The target was the bacterial endoribonuclease YbeY: MPVTVLARRRIHGLRTRPLGDFVERALEHLGQASAEVCVSLVSDAEIQALNRQYRHKDRPTDVLAFPVREGERIPGDEQHLGDVVISVDTARRQAEEHGRSLEEELATLLIHGLLHLLGYDHERSPAEARKMRQLERRLAATVGPLRLRGEFLT

The starting design was this 63-residue minibinder: NNPDETPEQDTRRRQRIAKRIRKRMKRIRKYYKKAKKDGNKRRARKGKRILDALALNLSLALP

A model of the two together, with the target as the first chain:
Amino acid sequence: MPVTVLARRRIHGLRTRPLGDFVERALEHLGQASAEVCVSLVSDAEIQALNRQYRHKDRPTDVLAFPVREGERIPGDEQHLGDVVISVDTARRQAEEHGRSLEEELATLLIHGLLHLLGYDHERSPAEARKMRQLERRLAATVGPLRLRGEFLT
Amino acid sequence: NNPDETPEQDTRRRQRIAKRIRKRMKRIRKYYKKAKKDGNKRRARKGKRILDALALNLSLALP
Repeated sequence: MPVTVLARRRIHGLRTRPLGDFVERALEHLGQASAEVCVSLVSDAEIQALNRQYRHKDRPTDVLAFPVREGERIPGDEQHLGDVVISVDTARRQAEEHGRSLEEELATLLIHGLLHLLGYDHERSPAEARKMRQLERRLAATVGPLRLRGEFLT
Repeated sequence: NNPDETPEQDTRRRQRIAKRIRKRMKRIRKYYKKAKKDGNKRRARKGKRILDALALNLSLALP
């Protein structure tokens, strides 16, 4: 299975299957249908430790990306695009601050993380930031909505 | 994480995922060891980063 979604325990109001389906659709639109991606849903404490180690910032963040295709491909592992790590704690706070649903916030973070796995970097220049934002908007419009909950109709 | 799964089905799925992660870790360790042997610091840092991410994934997959 090319997309794997991991969480230590059940997260209230969140099912991992819809996240996996959304990422698969996004990868298809990016021409990456065969790419293998893991999405890990973690706490602020867990992502803070990673952010400290790899970004040298000792604070939580919303999303981190770990690209595997950076530089050369690894023999025998060519399909592995990388990993996206999302703090659910931060995503909930940002959704509230932004005045949108957790579904909309997670979709934004997932798309952002996937583009970083592909080598886009909004911090490199204003022109690159603009290009990345345009692609993010296009993907958000075309991939379809992320539905975190199944039908609740009886 | 699938509401239609029994606890046993969930455990089996998580164990399959963990097995795939361990298999990938074995490949990345080989890449990392070769990078270290070759003195290729860039490849060694990449391998280390990937192994650390896989370790997180493994800890999330296992109860």

The site spanned a sheet on the target, including Leu6, Ser40, Val42, Phe66 and Asp83, and the neighboring helix carrying Gln53 and Tyr54. It was flanked by a basic loop, Arg8 to Arg10, and a long loop bearing Glu70, Glu72, Ile74 and Asp77. The binder laid two helices across this surface. All structures and effects of sequence changes were inferred from predictions, and none was measured.

The first design combined Arg24Thr, Ala53Met and Leu60Ile. The binder's Arg24 had paired with target Glu36 and Asp77, Ala53 had rested on target Phe66, and Leu60 had nestled among target Leu6, Ala7, Arg8 and Ser40. What happened to predicted binding was that it stayed put, so the starting design remained the running best. Thr24 gave up the salt bridges, Met53 also reached target Asp83, and Ile60 kept most of the leucine's neighbors. Gains and losses may have cancelled.

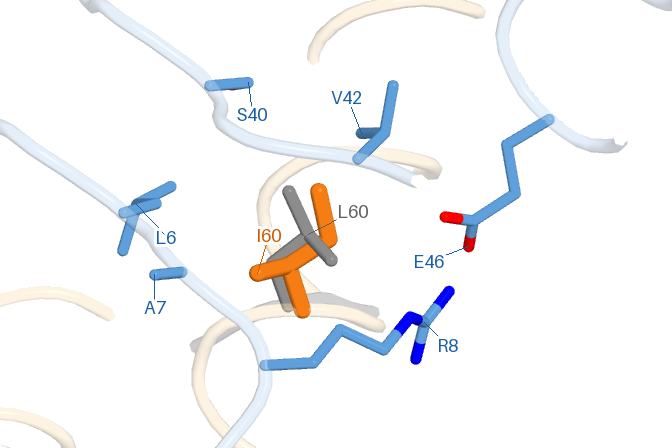
Leu60Ile near target Leu6, Ala7, Arg8 and Ser40, with the old side chain gray, the new one orange and target residues blue. Here and below, any dashes link polar atoms that lie close in one sampled model; the text follows the consensus of the predictions, so the two can differ.

Next came Arg42Glu, Ile50Asn and Leu60Phe. Binder Arg42 had formed a salt bridge with target Glu72, Ile50 had leaned on target Val68, and Leu60 had lain beside target Leu6. As a result of these swaps, predicted affinity decreased sharply. Glu42 found no partner and Asn50 only grazed the target, although Phe60 extended to target Val42 and Glu46. Reversing a charge near an acidic loop and making a hydrophobic contact polar were both plausible costs, but neither was isolated.

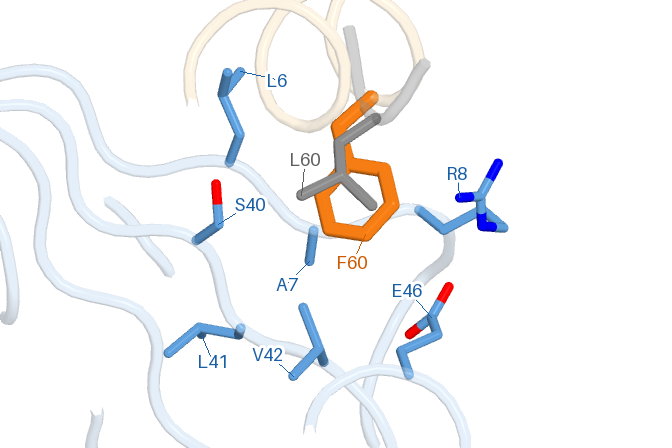
Leu60Phe with target Leu6, Arg8, Ser40, Val42 and Glu46.

Arg14Gly, Arg24Asn and Asn57Ile went in together. Binder Arg14 had hydrogen-bonded to the backbone of target Ala7, Arg24 had engaged target Glu36, Asp77 and His80, and Asn57 had hydrogen-bonded to target Ser40 and Asp83. Computationally, this binder bound unfavorably compared with the running best. Gly14 lost contact, Asn24 retained only target His80, and Ile57 sat against target Cys38 and Asp83. Isoleucine's side chain cannot hydrogen-bond, so it may have left polar groups on the sheet unsatisfied, though the other swaps could have contributed.

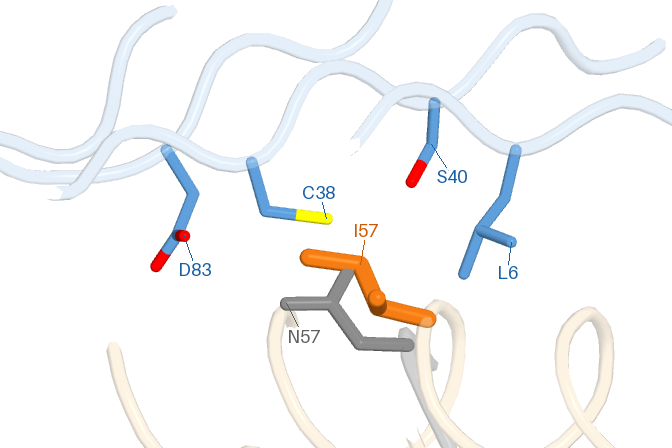
Asn57Ile with target Leu6, Cys38, Ser40 and Asp83.

Asn1Asp changed the binder's first residue, which had brushed target Arg15 and Thr16. Incorporating it did not appreciably alter predicted affinity. Asp1 still only skimmed target Arg15, probably because a loose terminus holds its charge in no fixed place.

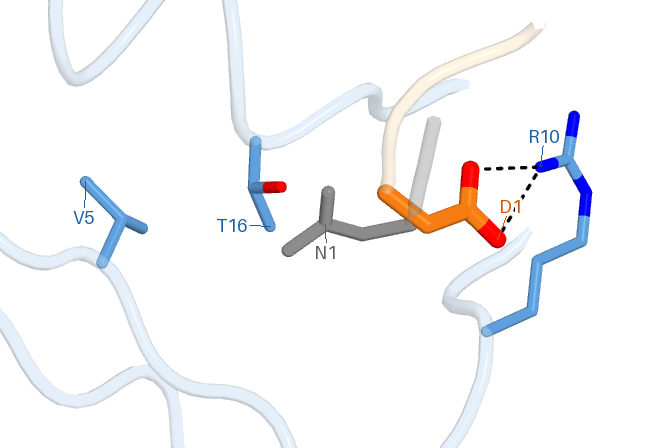
Asn1Asp with target Val5, Arg10 and Thr16.

Pro3Asp replaced a proline in the binder's N-terminal loop that had rested against target Arg15. Honestly, the mutant looked like a wash in the prediction. Asp3 kept that contact and added a salt bridge to target Arg10, but an exposed ion pair on a flexible segment may gain little over contact with water.

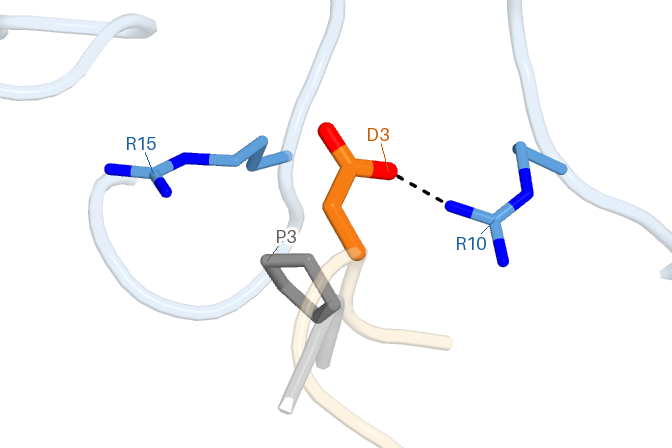
Pro3Asp with target Arg10 and Arg15.

Pro3Asp was then combined with Thr6Ser and Ser59Ala. Binder Pro3 had touched target Arg15, Thr6 had had no lasting partner, and Ser59 had used its backbone to hydrogen-bond to target Arg8. With these swaps present, the modelled hold on the target stayed about the same. Asp3 paired with target Arg10 and Arg15, Ser6 stayed free, and Ala59 made only a glancing contact with target Arg8. These peripheral interactions apparently mattered little on balance.

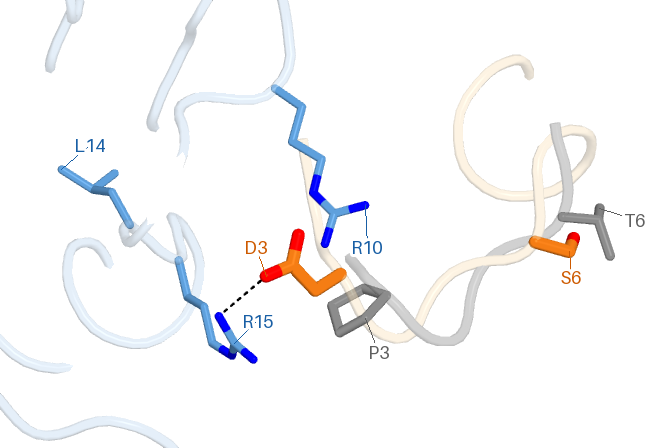
Pro3Asp and Thr6Ser with target Arg10, Leu14 and Arg15.

Another design carried Arg27Glu, Lys46Ala and Ala61Gly. Binder Arg27 had bound target Asp77 and the Gly76 backbone, while Ala61 had just reached target Leu6. Binder Lys46 had lain against target Val68 and Ile74, hydrogen-bonding to the backbone of Val68, Glu70 and Glu72. Predicted binding went down steeply. Glu27 and Ala46 both lost the target, and Gly61 stayed marginal. A lysine's amine suits a cluster of backbone carbonyls, so losing it probably hurt, as might placing an acid near target Asp77 or a glycine in a helix.

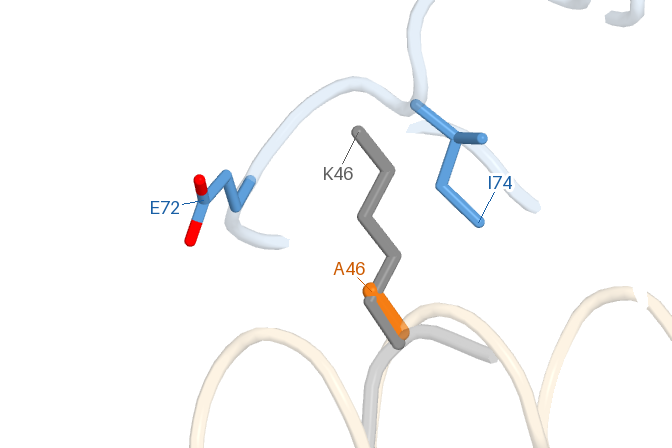
Lys46Ala with target Glu72 and Ile74, the old binder laid onto the new pose.

Leu60Asp was tried alone, at the binder leucine cradled by target Leu6, Ala7, Arg8 and Ser40. As a result, computed affinity fell a long way. Asp60 hydrogen-bonded to the backbone of target Ala7 and Arg8 but no longer lay against Leu6 or Ser40. The new bonds presumably could not repay the lost hydrophobic contact and the cost of stripping water from a carboxylate.

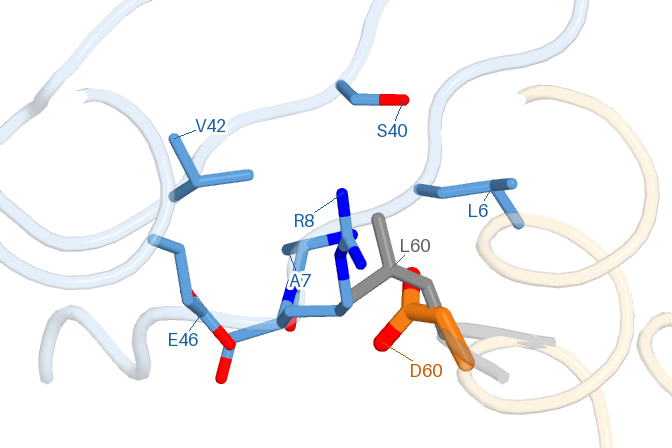
Leu60Asp with target Leu6, Ala7, Arg8 and Ser40.

Asn1Lys, Arg24Ala and Leu60Gln followed. Binder Asn1 had hovered by target Arg15, Arg24 had bridged target Glu36 and Asp77, and Leu60 had occupied its niche by target Leu6. In the model, this binder compared unfavorably with the running best. Lys1 touched target Arg9, Ala24 touched nothing consistently, and Gln60 kept much of the packing while bonding to the backbone of target Arg8 and Leu41. Since binder Arg24 had been replaced before without a net loss, I would suspect the polar residue at 60, without being sure.

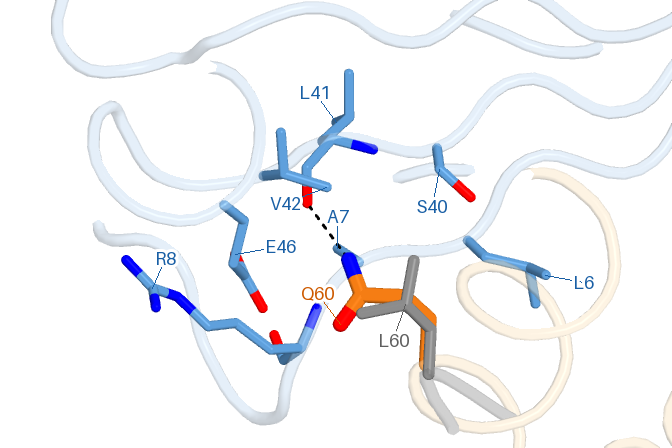
Leu60Gln with target Leu6, Ala7, Arg8 and Leu41.

Ile28His altered a first-helix residue of the binder that had leaned on target Ile74. Incorporating it left predicted affinity essentially unchanged. His28 preserved that contact and hydrogen-bonded to target Asp77, while binder Lys46 slipped off target Ile74 and binder Arg49 lost its bond to the target Pro67 backbone. The exchange seemed roughly even.

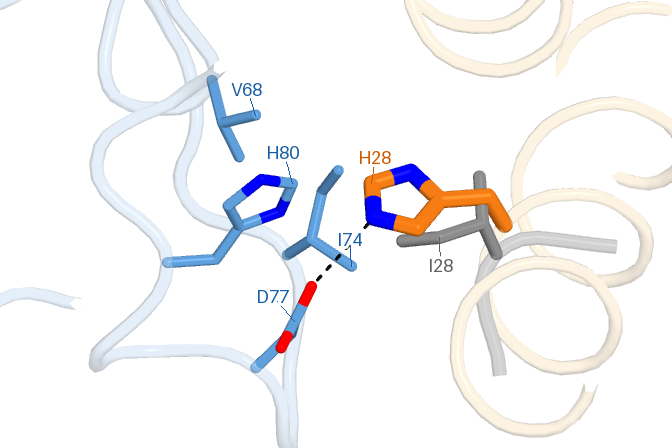
Ile28His with target Val68, Ile74, Asp77 and His80.

The next swaps were Arg27Lys, Ile28Val and Ala61Arg. Binder Arg27 had held target Gly76 and Asp77, Ile28 had met target Ile74, and Ala61 had sat at the edge of target Leu6. Honestly, the mutant looked like a large step backward in the prediction. Lys27 kept the bond to target Gly76 but not the salt bridge, Val28 still met target Ile74, and Arg61 pressed against target Leu6. Those modest changes did not explain so large a drop, although binder Arg14, Arg24 and Arg49 also lost polar contacts, hinting at a shifted fit.

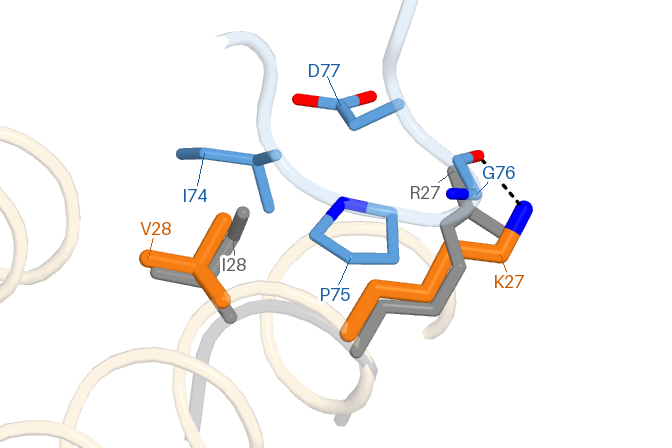
Arg27Lys and Ile28Val with target Ile74, Pro75, Gly76 and Asp77.

Arg14Trp replaced the binder arginine that had bonded to the backbone of target Ala7. With tryptophan present, the predicted grip on the target held. Trp14 settled against target Leu6, which binder Ile17 no longer touched. The ring may simply have traded one contact for another, and the original hydrogen bond seemed dispensable.

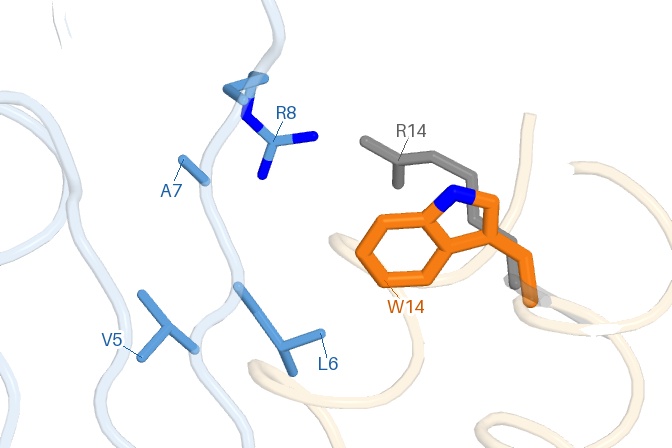
Arg14Trp with target Val5, Leu6, Ala7 and Arg8.

Arg42Lys, Arg43His and Ala61Lys were made together. Both binder arginines had formed salt bridges with target Glu72, and Ala61 had been in faint contact with target Leu6. Binding, as modelled, went down heavily. Lys42 disengaged, His43 hydrogen-bonded to target Glu72, and Lys61 lay against target Leu6 while binder Ile17 left it. The lost ion pairs could have mattered, but so could crowding at 61, where the effects resembled those seen with arginine.

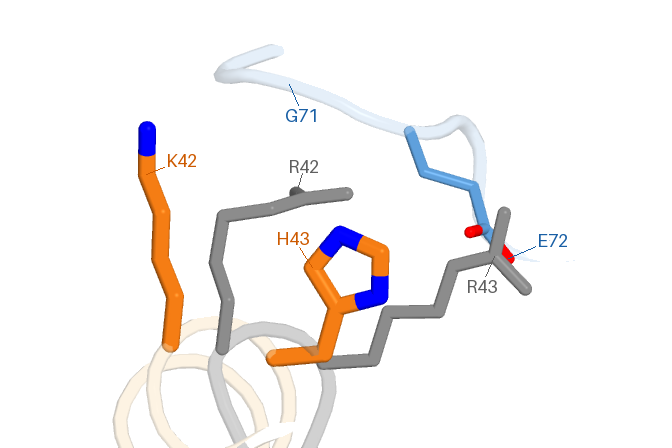
Arg43His and Arg42Lys with target Gly71 and Glu72.

Asn1Ser returned to the binder's N-terminus and its fleeting contacts with target Arg15 and Thr16. With this swap, predicted affinity held steady. Ser1 merely brushed target Arg10, consistent with an end that had no settled place.

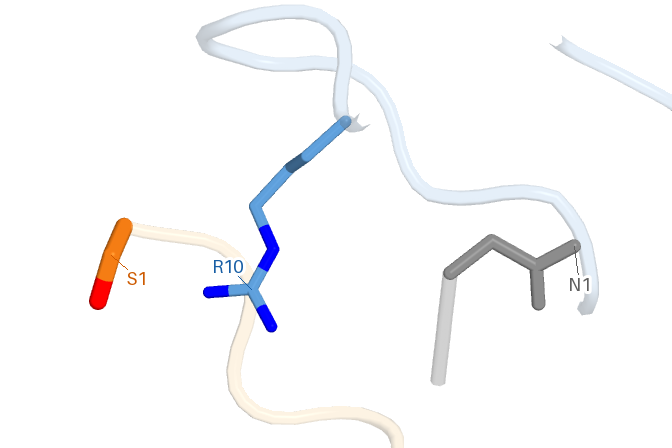
Asn1Ser with target Arg10, the old binder laid onto the new pose.

Asn1Gln lengthened the same binder residue, which had scarcely reached target Arg15 and Thr16. Computationally, it bound comparably to the running best, still the starting design. Gln1 lay against target Arg10, but the contact was probably too exposed to help.

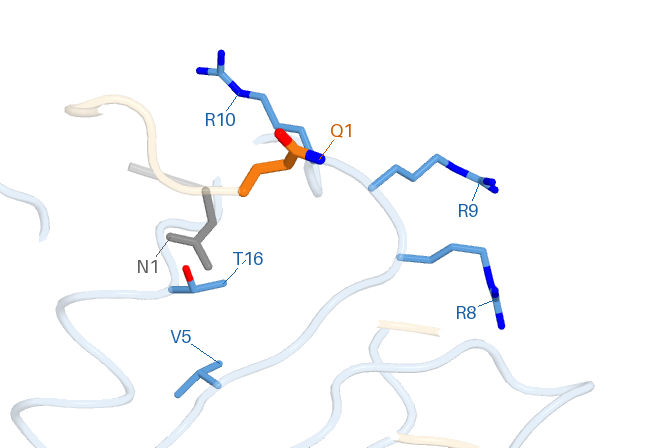
Asn1Gln with target Arg8, Arg9, Arg10 and Thr16.

Pro3Asp, Asp10Ser and Pro63Asp came next. Binder Pro3 had rested on target Arg15, while Asp10 and the C-terminal Pro63 had had no stable partners. Incorporating these swaps boosted predicted affinity, and all were carried forward as the new running best. Asp3 and Ser10 only grazed the target. Asp63, however, formed a salt bridge with target Arg8 and hydrogen bonds with target Arg9, including one to its backbone. An acid anchoring the binder's end to this basic loop was the likeliest explanation, since Pro3Asp alone had been neutral, though Asp10Ser could have shared the credit.

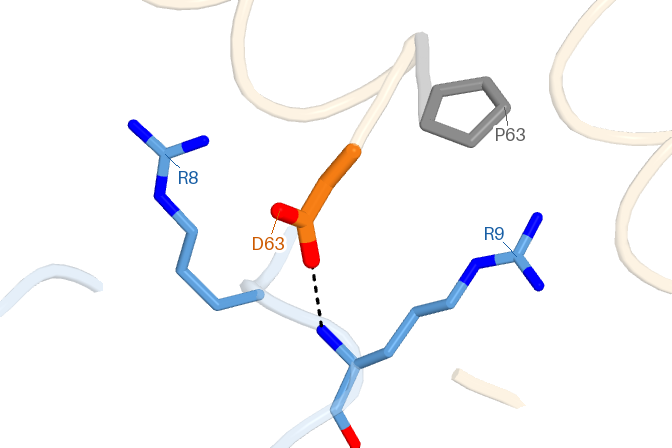
Pro63Asp with target Arg8 and Arg9.

On that background, Ala53Ile enlarged a second-helix residue of the binder that had touched target Phe66 and Asp83. Honestly, the mutant looked like an improvement in the prediction, and it became the running best. Ile53 kept the same partners, while a few contacts elsewhere lapsed, including binder Leu56 with target Val85. The branched side chain probably filled the space over the sheet more snugly. Methionine had given no net gain here, so shape may have counted, although it had come with other swaps.

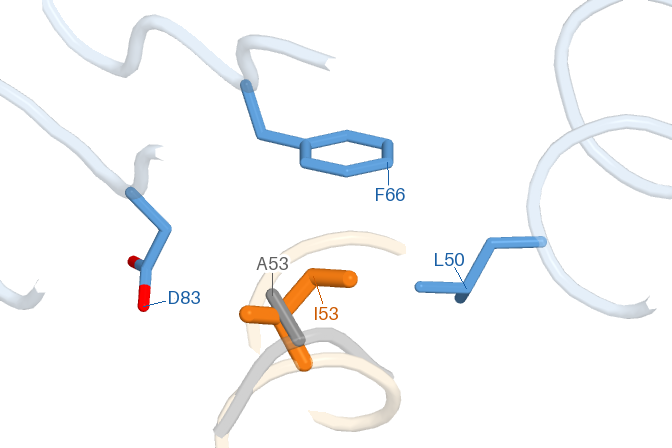
Ala53Ile with target Leu50, Phe66 and Asp83.

Asp3Val, Arg27Lys and Arg43Glu were then added. Binder Asp3 had lain against target Arg15, Arg27 had engaged target Gly76 and Asp77, and Arg43 had paired with target Glu72. With these in place, the predicted hold on the target was much the same, and the swaps were not kept. Val3 still touched target Arg15, Lys27 retained only the bond to the target Gly76 backbone, and Glu43 bonded to the backbone of target Glu72 despite their like charges. Neither salt bridge seemed essential on this background, which strengthened the suspicion that position 61 had contributed to the earlier drops.

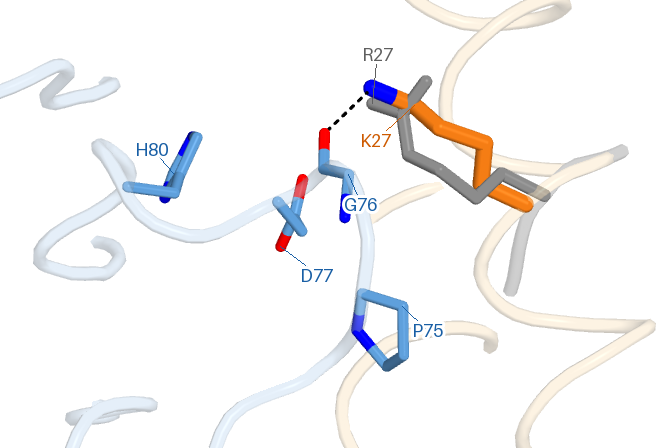
Arg27Lys with target Pro75, Gly76, Asp77 and His80.

The best design overall carried Pro3Asp, Asp10Ser, Ala53Ile and Pro63Asp. It was predicted to bind far better than the start, with a confidently modelled interface: NNDDETPEQSTRRRQRIAKRIRKRMKRIRKYYKKAKKDGNKRRARKGKRILDILALNLSLALD

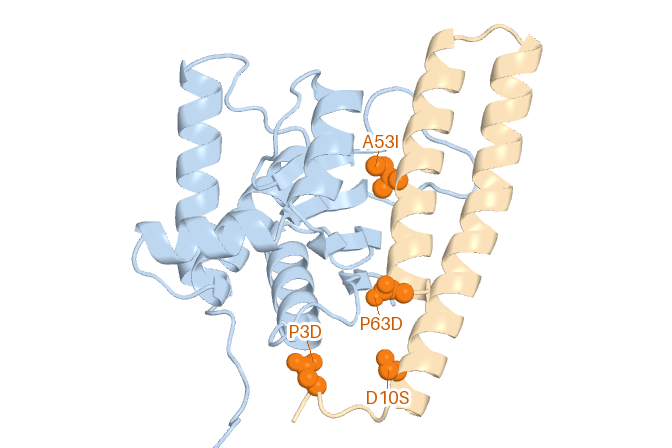
The final complex, with the target pale blue, the binder pale orange and side chains that differ from the start as orange spheres.

For this target, the predictions favored a binder whose second helix brought aliphatic side chains to the sheet. The clearest evidence was for isoleucine at binder position 53, against target Phe66, and leucine at 60, beside target Leu6. Isoleucine at 60 appeared tolerable, whereas aspartate was heavily penalized. An acid at binder position 63, facing target Arg8 and Arg9, also seemed helpful.

On evidence from combined swaps only, the predictions favored keeping binder Lys46 for the backbone of the target's long loop, Ile50 for target Val68, and Asn57 for target Ser40 and Asp83. Binder Arg49 and Asp52, which engaged target Glu70 and Tyr54 respectively, were never varied. Every design that changed binder Ala61 or Arg42 fared far worse, so both were best left alone, though neither was tested singly and Arg42 made no steady contact in the final complex.

The binder's N-terminus and positions 14 and 28 were more forgiving, and the salt bridges from 24, 27 and 43 could each be lost in some setting. The predictions argued mainly against trading hydrophobic contact for polar groups and against stripping several of the binder's contacts with the acidic loop at once.